Mutating a nanobody against a BsuPI domain protein

The target is an intracellular proteinase inhibitor BsuPI domain-containing protein from Pseudomonadota.

Target sequence, possibly a single domain of the protein: MGKIYSTPLFFQVIIDRMNLHCYSILLAVGLLAGPARLLAESTVQVEFIPRTPDQMGAFYEARGFPTPMLDLLSKQCFITVRIHNTGQQTIWLDLDSWEFSSGGKPLRRFHRNHWKPIWKNMQIPMAKQSTFRWTLLPEKLDYQPQEVEGGNIILPRVSTPISLKARFATDSDQQGPVITYTNDTLQCAYDSPE

Starting nanobody, numbered sequentially rather than by an antibody scheme: QVQLQESGGGLVQAGGSLRLSCAASGSIADTDMMGWYRQAPGKQREFVAISFWGITRYAGSVKGRFTISRDNAKNTVYLQMNSLEPEDTAVYYCNVNANGEEYWGQGTQVTVSA

In silico complex, binder last:
Amino acid sequence: MGKIYSTPLFFQVIIDRMNLHCYSILLAVGLLAGPARLLAESTVQVEFIPRTPDQMGAFYEARGFPTPMLDLLSKQCFITVRIHNTGQQTIWLDLDSWEFSSGGKPLRRFHRNHWKPIWKNMQIPMAKQSTFRWTLLPEKLDYQPQEVEGGNIILPRVSTPISLKARFATDSDQQGPVITYTNDTLQCAYDSPE
Amino acid sequence: QVQLQESGGGLVQAGGSLRLSCAASGSIADTDMMGWYRQAPGKQREFVAISFWGITRYAGSVKGRFTISRDNAKNTVYLQMNSLEPEDTAVYYCNVNANGEEYWGQGTQVTVSA
Repeated sequence: MGKIYSTPLFFQVIIDRMNLHCYSILLAVGLLAGPARLLAESTVQVEFIPRTPDQMGAFYEARGFPTPMLDLLSKQCFITVRIHNTGQQTIWLDLDSWEFSSGGKPLRRFHRNHWKPIWKNMQIPMAKQSTFRWTLLPEKLDYQPQEVEGGNIILPRVSTPISLKARFATDSDQQGPVITYTNDTLQCAYDSPE
Repeated sequence: QVQLQESGGGLVQAGGSLRLSCAASGSIADTDMMGWYRQAPGKQREFVAISFWGITRYAGSVKGRFTISRDNAKNTVYLQMNSLEPEDTAVYYCNVNANGEEYWGQGTQVTVSA
């Protein structure tokens, strides 16, 4: 009887600090002609949902993944990521710009290309390799206003909390401002003992 | 056993919209992935969109134009298709995974004229 699964962590990304006090005072007292202050408001919502080995195993087993593939994946830390651009401008995901650490040490995220030679060496059918690829968060993706996409990221499994710094560019060349999100309490999920 | 039936296909002019539906004959409450695929004449079936674990993914060729959604009370998955192009012409298939098995619909034809 399964008792406890991973708890999804929902974090509000706060991109700008906005202050409407100037606008409220403006209405009450007639005028400040200065720059408008905006309320601190999230323009990107990012959810991180750690998945247990059993959750990942059942998910890919249902898609016909063979045992050697399932065994390898069950040893990793899977985190489902949902990204919603709630702002008014396009933002750009580049997973290589994200930083991960655990226990004060850098933690290297597995790039999607990490898996290709492994699956080839295991002689995994191309159809399963393709399915695996489609369930990963893309390495790069633009998010137009109001777009929602997600996918899995995969880290080495660790027992201590994971600190991450997520970044989104506000221009396609990554020369302009960067939206930064920090989460210091993410954890790999574990199956409940029975 | 789940049976899937797609509907909503048809002929539309470029720039137009269609909404595809995929009705399941049994409960889909326990499924953790639903998707849409398409196959144009002479081509292999290709991925269009999936929804799993509360997230969505789209093929690059349809991103921004297509939206997958679901209504669990109606056991139905939808694909809203906007800004259709002639290259979207294909048979569209619904896919659901349940009980360790994949289920596919019969397909619905979408034809986009120039």

All structures and binding effects described here are predicted by a model, not measured in experiments.

1. The first variant carries F52I, in CDR2 of the binder, where the ring of Phe52 rests against the target's Phe59 and Thr135. It ranks far lower in silico than the starting design, which remains the running best. The model cannot place the variant on the target with confidence. Isoleucine is hydrophobic too, but it is smaller and branches close to the backbone, so it probably cannot supply the broad, flat surface of the ring.

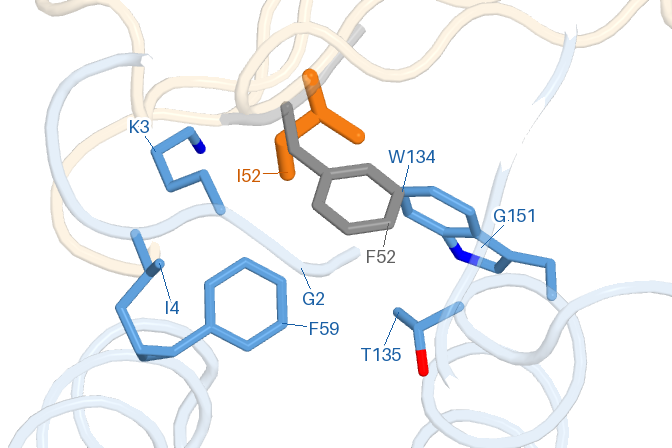
F52I near target Phe59, Trp134 and Thr135, with the old side chain in gray, the new one in orange and target residues in blue. These views use one predicted model apiece and draw its polar contacts as dashes; the text goes by what most predictions agree on, which may be fewer bonds.

2. F52L replaces the same ring, between target Phe59 and Thr135, with a side chain that branches one carbon farther out. Computed binding goes down sharply, and the mutation is dropped. Again no reliable binding geometry emerges, which suggests that the position of isoleucine's branch is not the whole explanation.

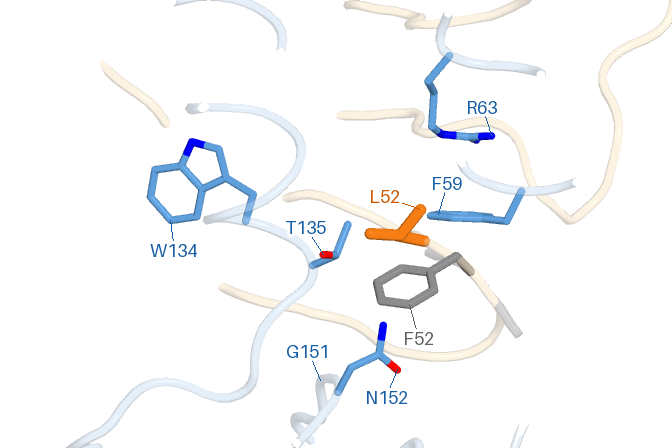
F52L with target Phe59, Arg63, Trp134 and Thr135.

3. F52V offers target Phe59 and Thr135 a still smaller neighbor in place of the binder's phenylalanine. This variant scores far below the starting design, which is kept. Its placement is also uncertain. With three aliphatic residues giving the same result, the likely requirement is the size or aromatic shape of phenylalanine, beyond hydrophobicity alone.

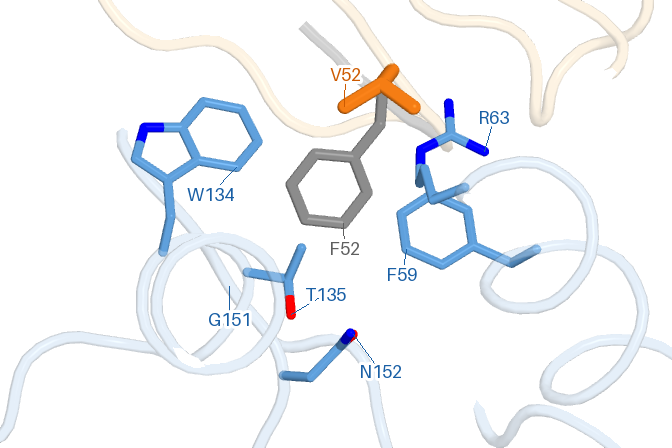
F52V beside target Phe59, Trp134, Thr135 and Gly151.

4. I50V/R57D changes two CDR2 residues. Binder Ile50 only grazes target Trp134 and Thr135. Binder Arg57 forms a salt bridge with target Glu149, hydrogen-bonds to the backbone of Trp134, and lies against Trp134, Pro138 and Gly150. The pair is computed to be highly unfavorable and is not kept. There is no trustworthy complex to inspect. Putting a negative charge near Glu149 is the more obvious suspect, but this variant cannot separate the two mutations.

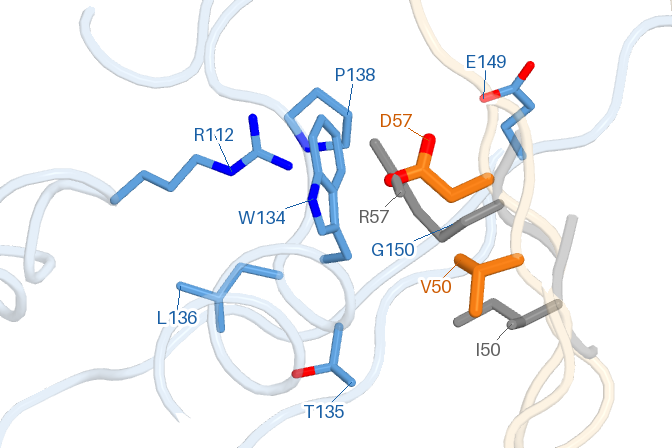
I50V/R57D with target Trp134, Thr135, Pro138 and Glu149.

5. W53L/G100R alters both CDR2 and CDR3. Binder Trp53 touches target Arg51, Gln55, Phe59 and Thr80, while binder Gly100 makes only slight contact with target Ala62. The variant outperforms the starting design in silico and becomes the running best. Leu53 sits against target Arg51, Met56 and Phe59, and its backbone hydrogen-bonds to Arg51. Arg100 forms a salt bridge with target Glu61, touches Gly64 and makes a backbone-to-backbone hydrogen bond with Ala62. Elsewhere, the backbones of binder Thr31 and Gly64 gain hydrogen bonds to target Arg63 and Glu147, respectively, while binder Gly54 loses its bond to target Arg82. A snugger fit at 53 and a new charge pair at 100 could both contribute, so neither gets the credit alone.

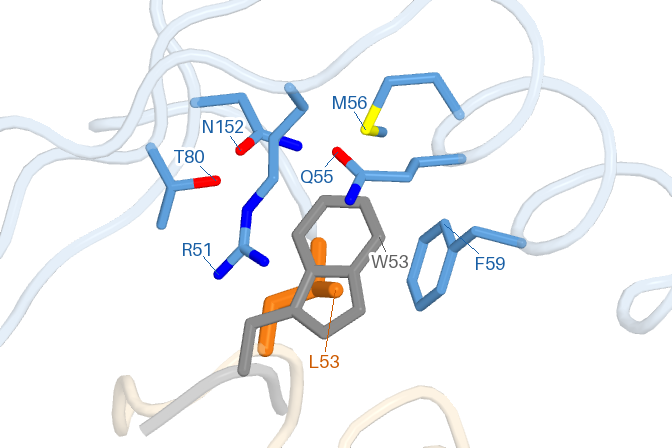
The W53L mutation among target Arg51, Gln55, Met56, Phe59 and Thr80.

6. I55H puts a polar ring in CDR2, where binder Ile55 nestles against the target's strand residues Thr80, Arg82, Gly150 and Gly151. The variant ranks far lower in silico, leaving the running best unchanged. His55 still touches Thr80 and Arg82 but loses both glycines. Glycines leave a strand's backbone exposed for close packing, and a compact aliphatic group probably fits that surface better than a rigid imidazole.

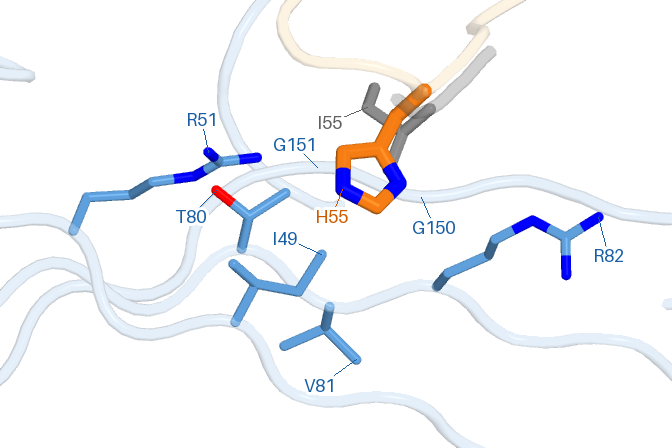
I55H with target Thr80, Arg82, Gly150 and Gly151.

7. R57G removes the side chain of binder Arg57. In the running best, this arginine hydrogen-bonds to the backbone of target Trp134 and Leu136, touches Trp134 and Pro138, and pairs with Glu149. Computed binding falls steeply, so arginine stays. The model finds no dependable arrangement for the complex. Glycine can replace none of those side-chain interactions and may also loosen the binder's backbone.

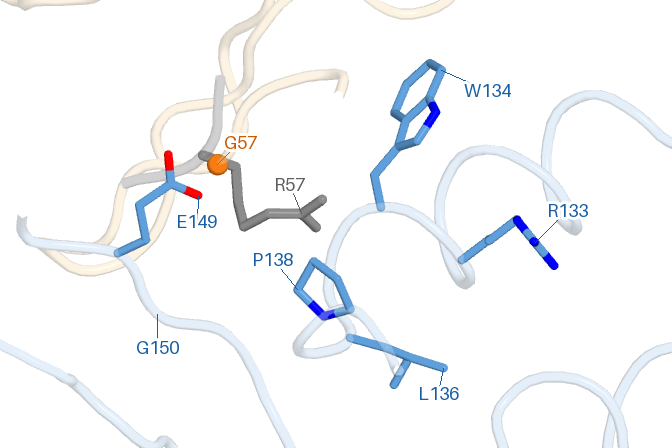
R57G beside target Trp134, Leu136, Pro138 and Glu149.

8. In Y58I/R100W, the first mutation replaces a CDR2 tyrosine that leans on target Glu149 and hydrogen-bonds to it through the binder's backbone. The second replaces the CDR3 arginine that pairs with target Glu61 and contacts Ala62 and Gly64. The variant underperforms the running best in silico by a wide margin and is set aside. Ile58 still touches Glu149, but the hydrogen bond is gone. Trp100 keeps the packing and the backbone bond to Ala62, but cannot form a salt bridge. The binder's framework residue Lys63 gains a salt bridge with Glu149, while several packing contacts elsewhere disappear. Either lost polar interaction could matter, and their shares are unknown.

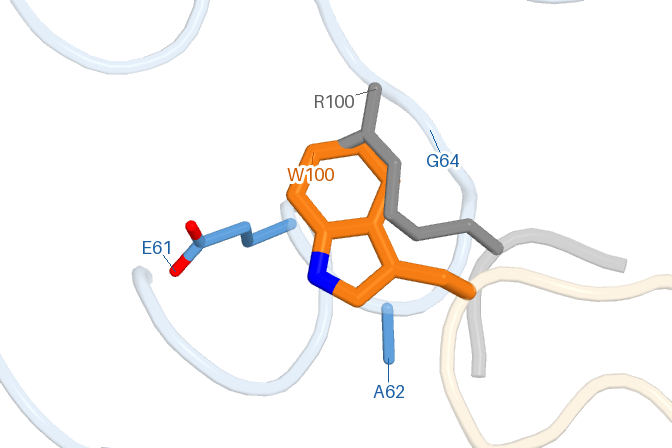
The R100W mutation with target Glu61, Ala62 and Gly64.

9. R57L substitutes a nonpolar side chain for the binder arginine that reaches target Trp134, Leu136, Pro138 and Glu149. It is computed to be strongly unfavorable and is not carried forward. Leu57 preserves the packing against Trp134 and Pro138, but loses the salt bridge and the hydrogen bonds to the target's backbone. Together with the glycine result, this suggests that the site needs arginine's charged, hydrogen-bonding tip as well as its bulk.

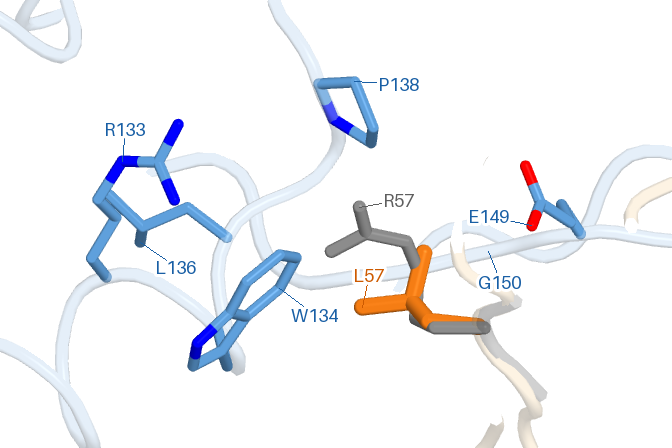
R57L near target Trp134, Leu136, Pro138 and Glu149.

10. G54Y adds a large side chain in CDR2, where binder Gly54 just brushes target Arg82. The variant scores below the running best, and glycine is retained. Tyr54 makes contact with target Ile49 and Arg82, while the neighboring binder Ile55 loses touch with target Gly151. The contacts do not clearly explain the decline. One possibility is that the loop needs a backbone shape that glycine adopts more easily.

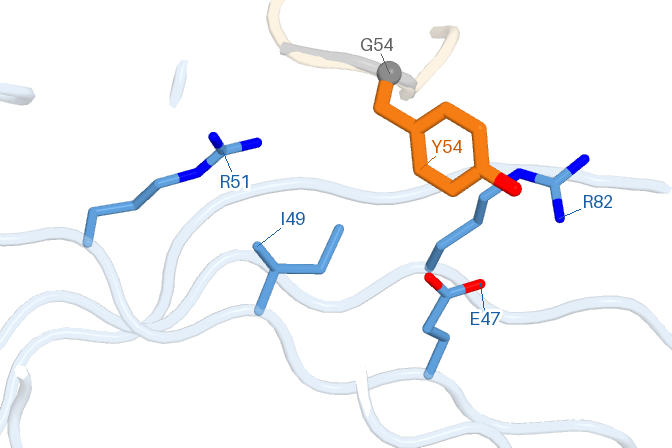
G54Y with target Glu47, Ile49, Arg51 and Arg82.

11. L53P/R57Q makes two CDR2 mutations. Binder Leu53 touches target Arg51, Met56 and Phe59, with a backbone hydrogen bond to Arg51. Binder Arg57 links to the backbone of target Trp134 and Leu136 and to the charge of Glu149. Computed binding goes down a long way, and neither mutation is kept. The variant's position on the target is unresolved. Proline restricts the backbone, and glutamine is shorter than arginine and uncharged, so either could be responsible.

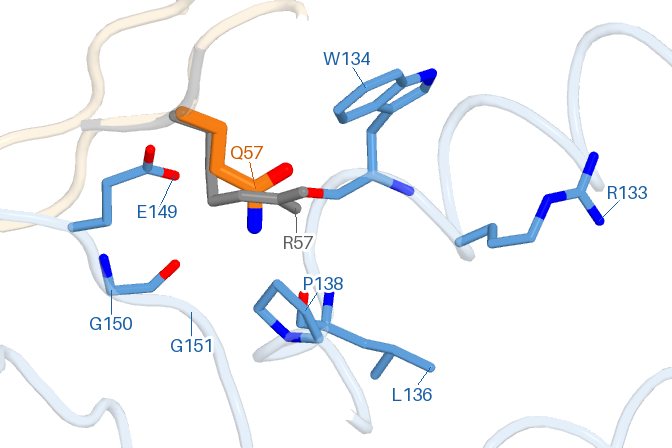
R57Q, with the variant laid onto the earlier design's pose, near target Trp134, Leu136, Pro138 and Glu149.

12. I55V trims one carbon from the binder isoleucine that contacts target Thr80, Arg82, Gly150 and Gly151. This variant ranks higher in silico and takes over as the running best. Val55 keeps the first three contacts and gives up Gly151. In CDR3, binder Asn99 gains a backbone-to-backbone hydrogen bond with target Ala62, while binder Asn97 loses a hydrogen bond to target Arg63. Considered alongside histidine, valine suggests a tight site where a small, branched, nonpolar residue lets the binder settle more comfortably.

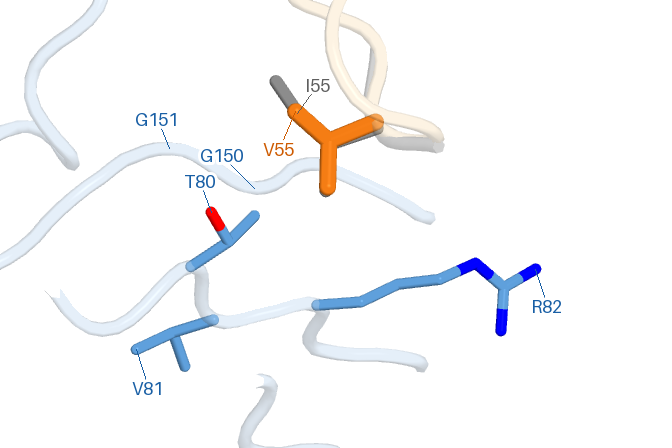
I55V among target Thr80, Arg82, Gly150 and Gly151.

13. R100S shortens the CDR3 arginine that forms a salt bridge with target Glu61, lies against Gly64 and bonds to the backbone of Ala62. The variant underperforms in silico, so Arg100 remains. Ser100 keeps the Ala62 bond and adds one to the backbone of target Gly64, but no longer reaches Glu61. Because this is a single mutation, it shows that the model prefers arginine to serine here. The charge pair, also missing with tryptophan, is the likely reason.

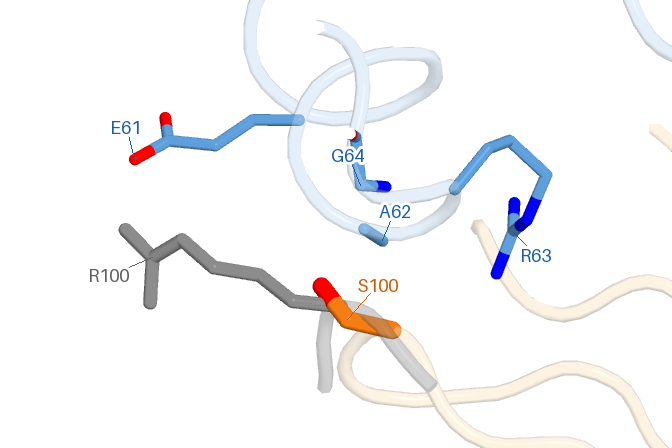
R100S with target Glu61, Ala62, Arg63 and Gly64.

14. N97V affects another CDR3 position, where binder Asn97 rests against target Arg63 and hydrogen-bonds to it through the binder's backbone. Computed binding goes down, and the running best stands. Val97 still touches Arg63 but lacks the hydrogen bond. Arg63 also loses its hydrogen bond with binder Thr31 and its salt bridge with binder Asp32. A branched, nonpolar side chain seems to disturb the polar network around this target arginine.

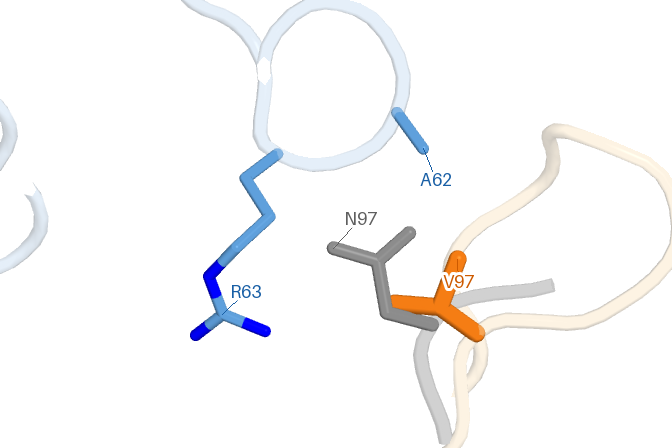
N97V near target Ala62 and Arg63, with the old binder laid onto the new pose.

15. M33K introduces a positive charge in CDR1, where binder Met33 touches target Arg63, Thr131 and Thr135. The variant scores above the running best and replaces it. Lys33 lies against target Trp134 instead. Binder Ile50 and Phe52 also come into contact with Trp134, and Phe52 gains target Gly151 while leaving Phe59. Binder Phe47 loses Trp134, and Thr31 loses its bond to target Arg63. The gain may come from this repacking around the tryptophan, perhaps helped by attraction between lysine's charge and the aromatic ring.

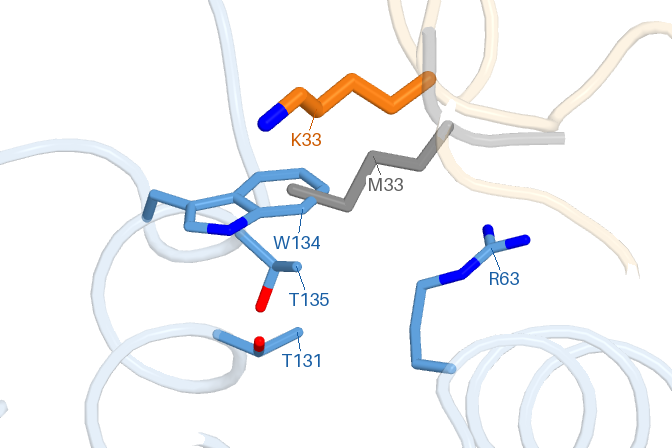
M33K with target Arg63, Thr131, Trp134 and Thr135.

16. D32Y replaces the CDR1 aspartate that forms a salt bridge with target Arg63. The mutation is computed to be unfavorable and is discarded. Tyr32 hardly reaches Arg63, and binder Asn97 no longer packs against that residue. Binder Thr31 regains its backbone bond to Arg63, but this apparently does not make up for the lost charge pair.

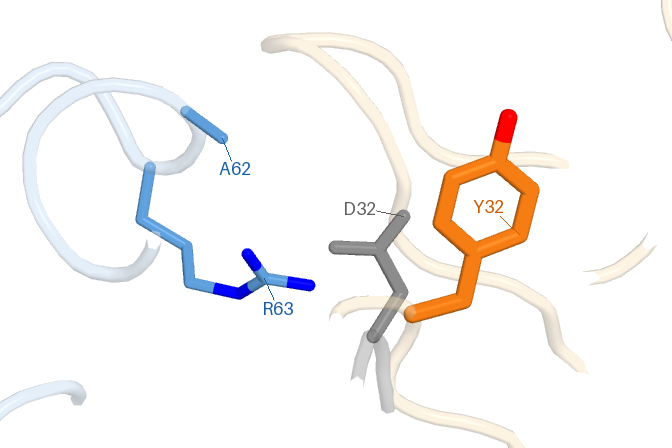
D32Y beside target Ala62 and Arg63.

The best design overall is variant 15, which carries M33K/W53L/I55V/G100R. It ranks far higher in silico than the starting nanobody, and its interface is predicted with confidence.

Final sequence: QVQLQESGGGLVQAGGSLRLSCAASGSIADTDKMGWYRQAPGKQREFVAISFLGVTRYAGSVKGRFTISRDNAKNTVYLQMNSLEPEDTAVYYCNVNANREEYWGQGTQVTVSA

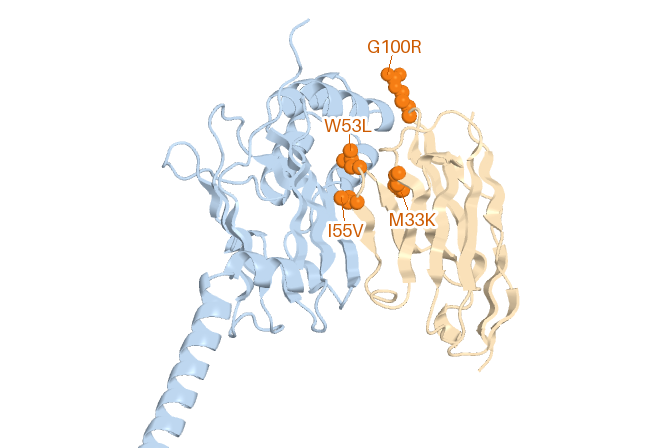
The whole final complex, with the target in pale blue, the binder in pale orange and side chains that differ from the start as orange spheres.

Against this target, the predictions favor an interface centered on CDR2. Binder position 52 wants the phenylalanine ring, which finally sits against target Trp134, Thr135 and Gly151. Position 57 wants arginine, whose final contacts are with Pro138 and the backbone of target Trp134, Leu136 and Gly150. Its earlier salt bridge is absent, so its reach and hydrogen bonding may matter as much as its charge. Compact residues suit the stretch in between: valine at 55, glycine at 54 and leucine at 53, although the leucine is never tested alone. Binder Thr56 and Tyr58 hydrogen-bond along the target strand from Val148 to Gly150, and framework Lys63 pairs with target Glu147 and Glu149.

In the other loops, the predictions favor Lys33 beside target Trp134, acidic Asp32 and polar Asn97 at target Arg63, and a long, positive Arg100 reaching target Glu61. They argue against aliphatic replacements at binder position 52, rings at 54 or 55, the loss of Arg57's polar tip, and mutations that break the charge pairs with the target's Glu61 and Arg63.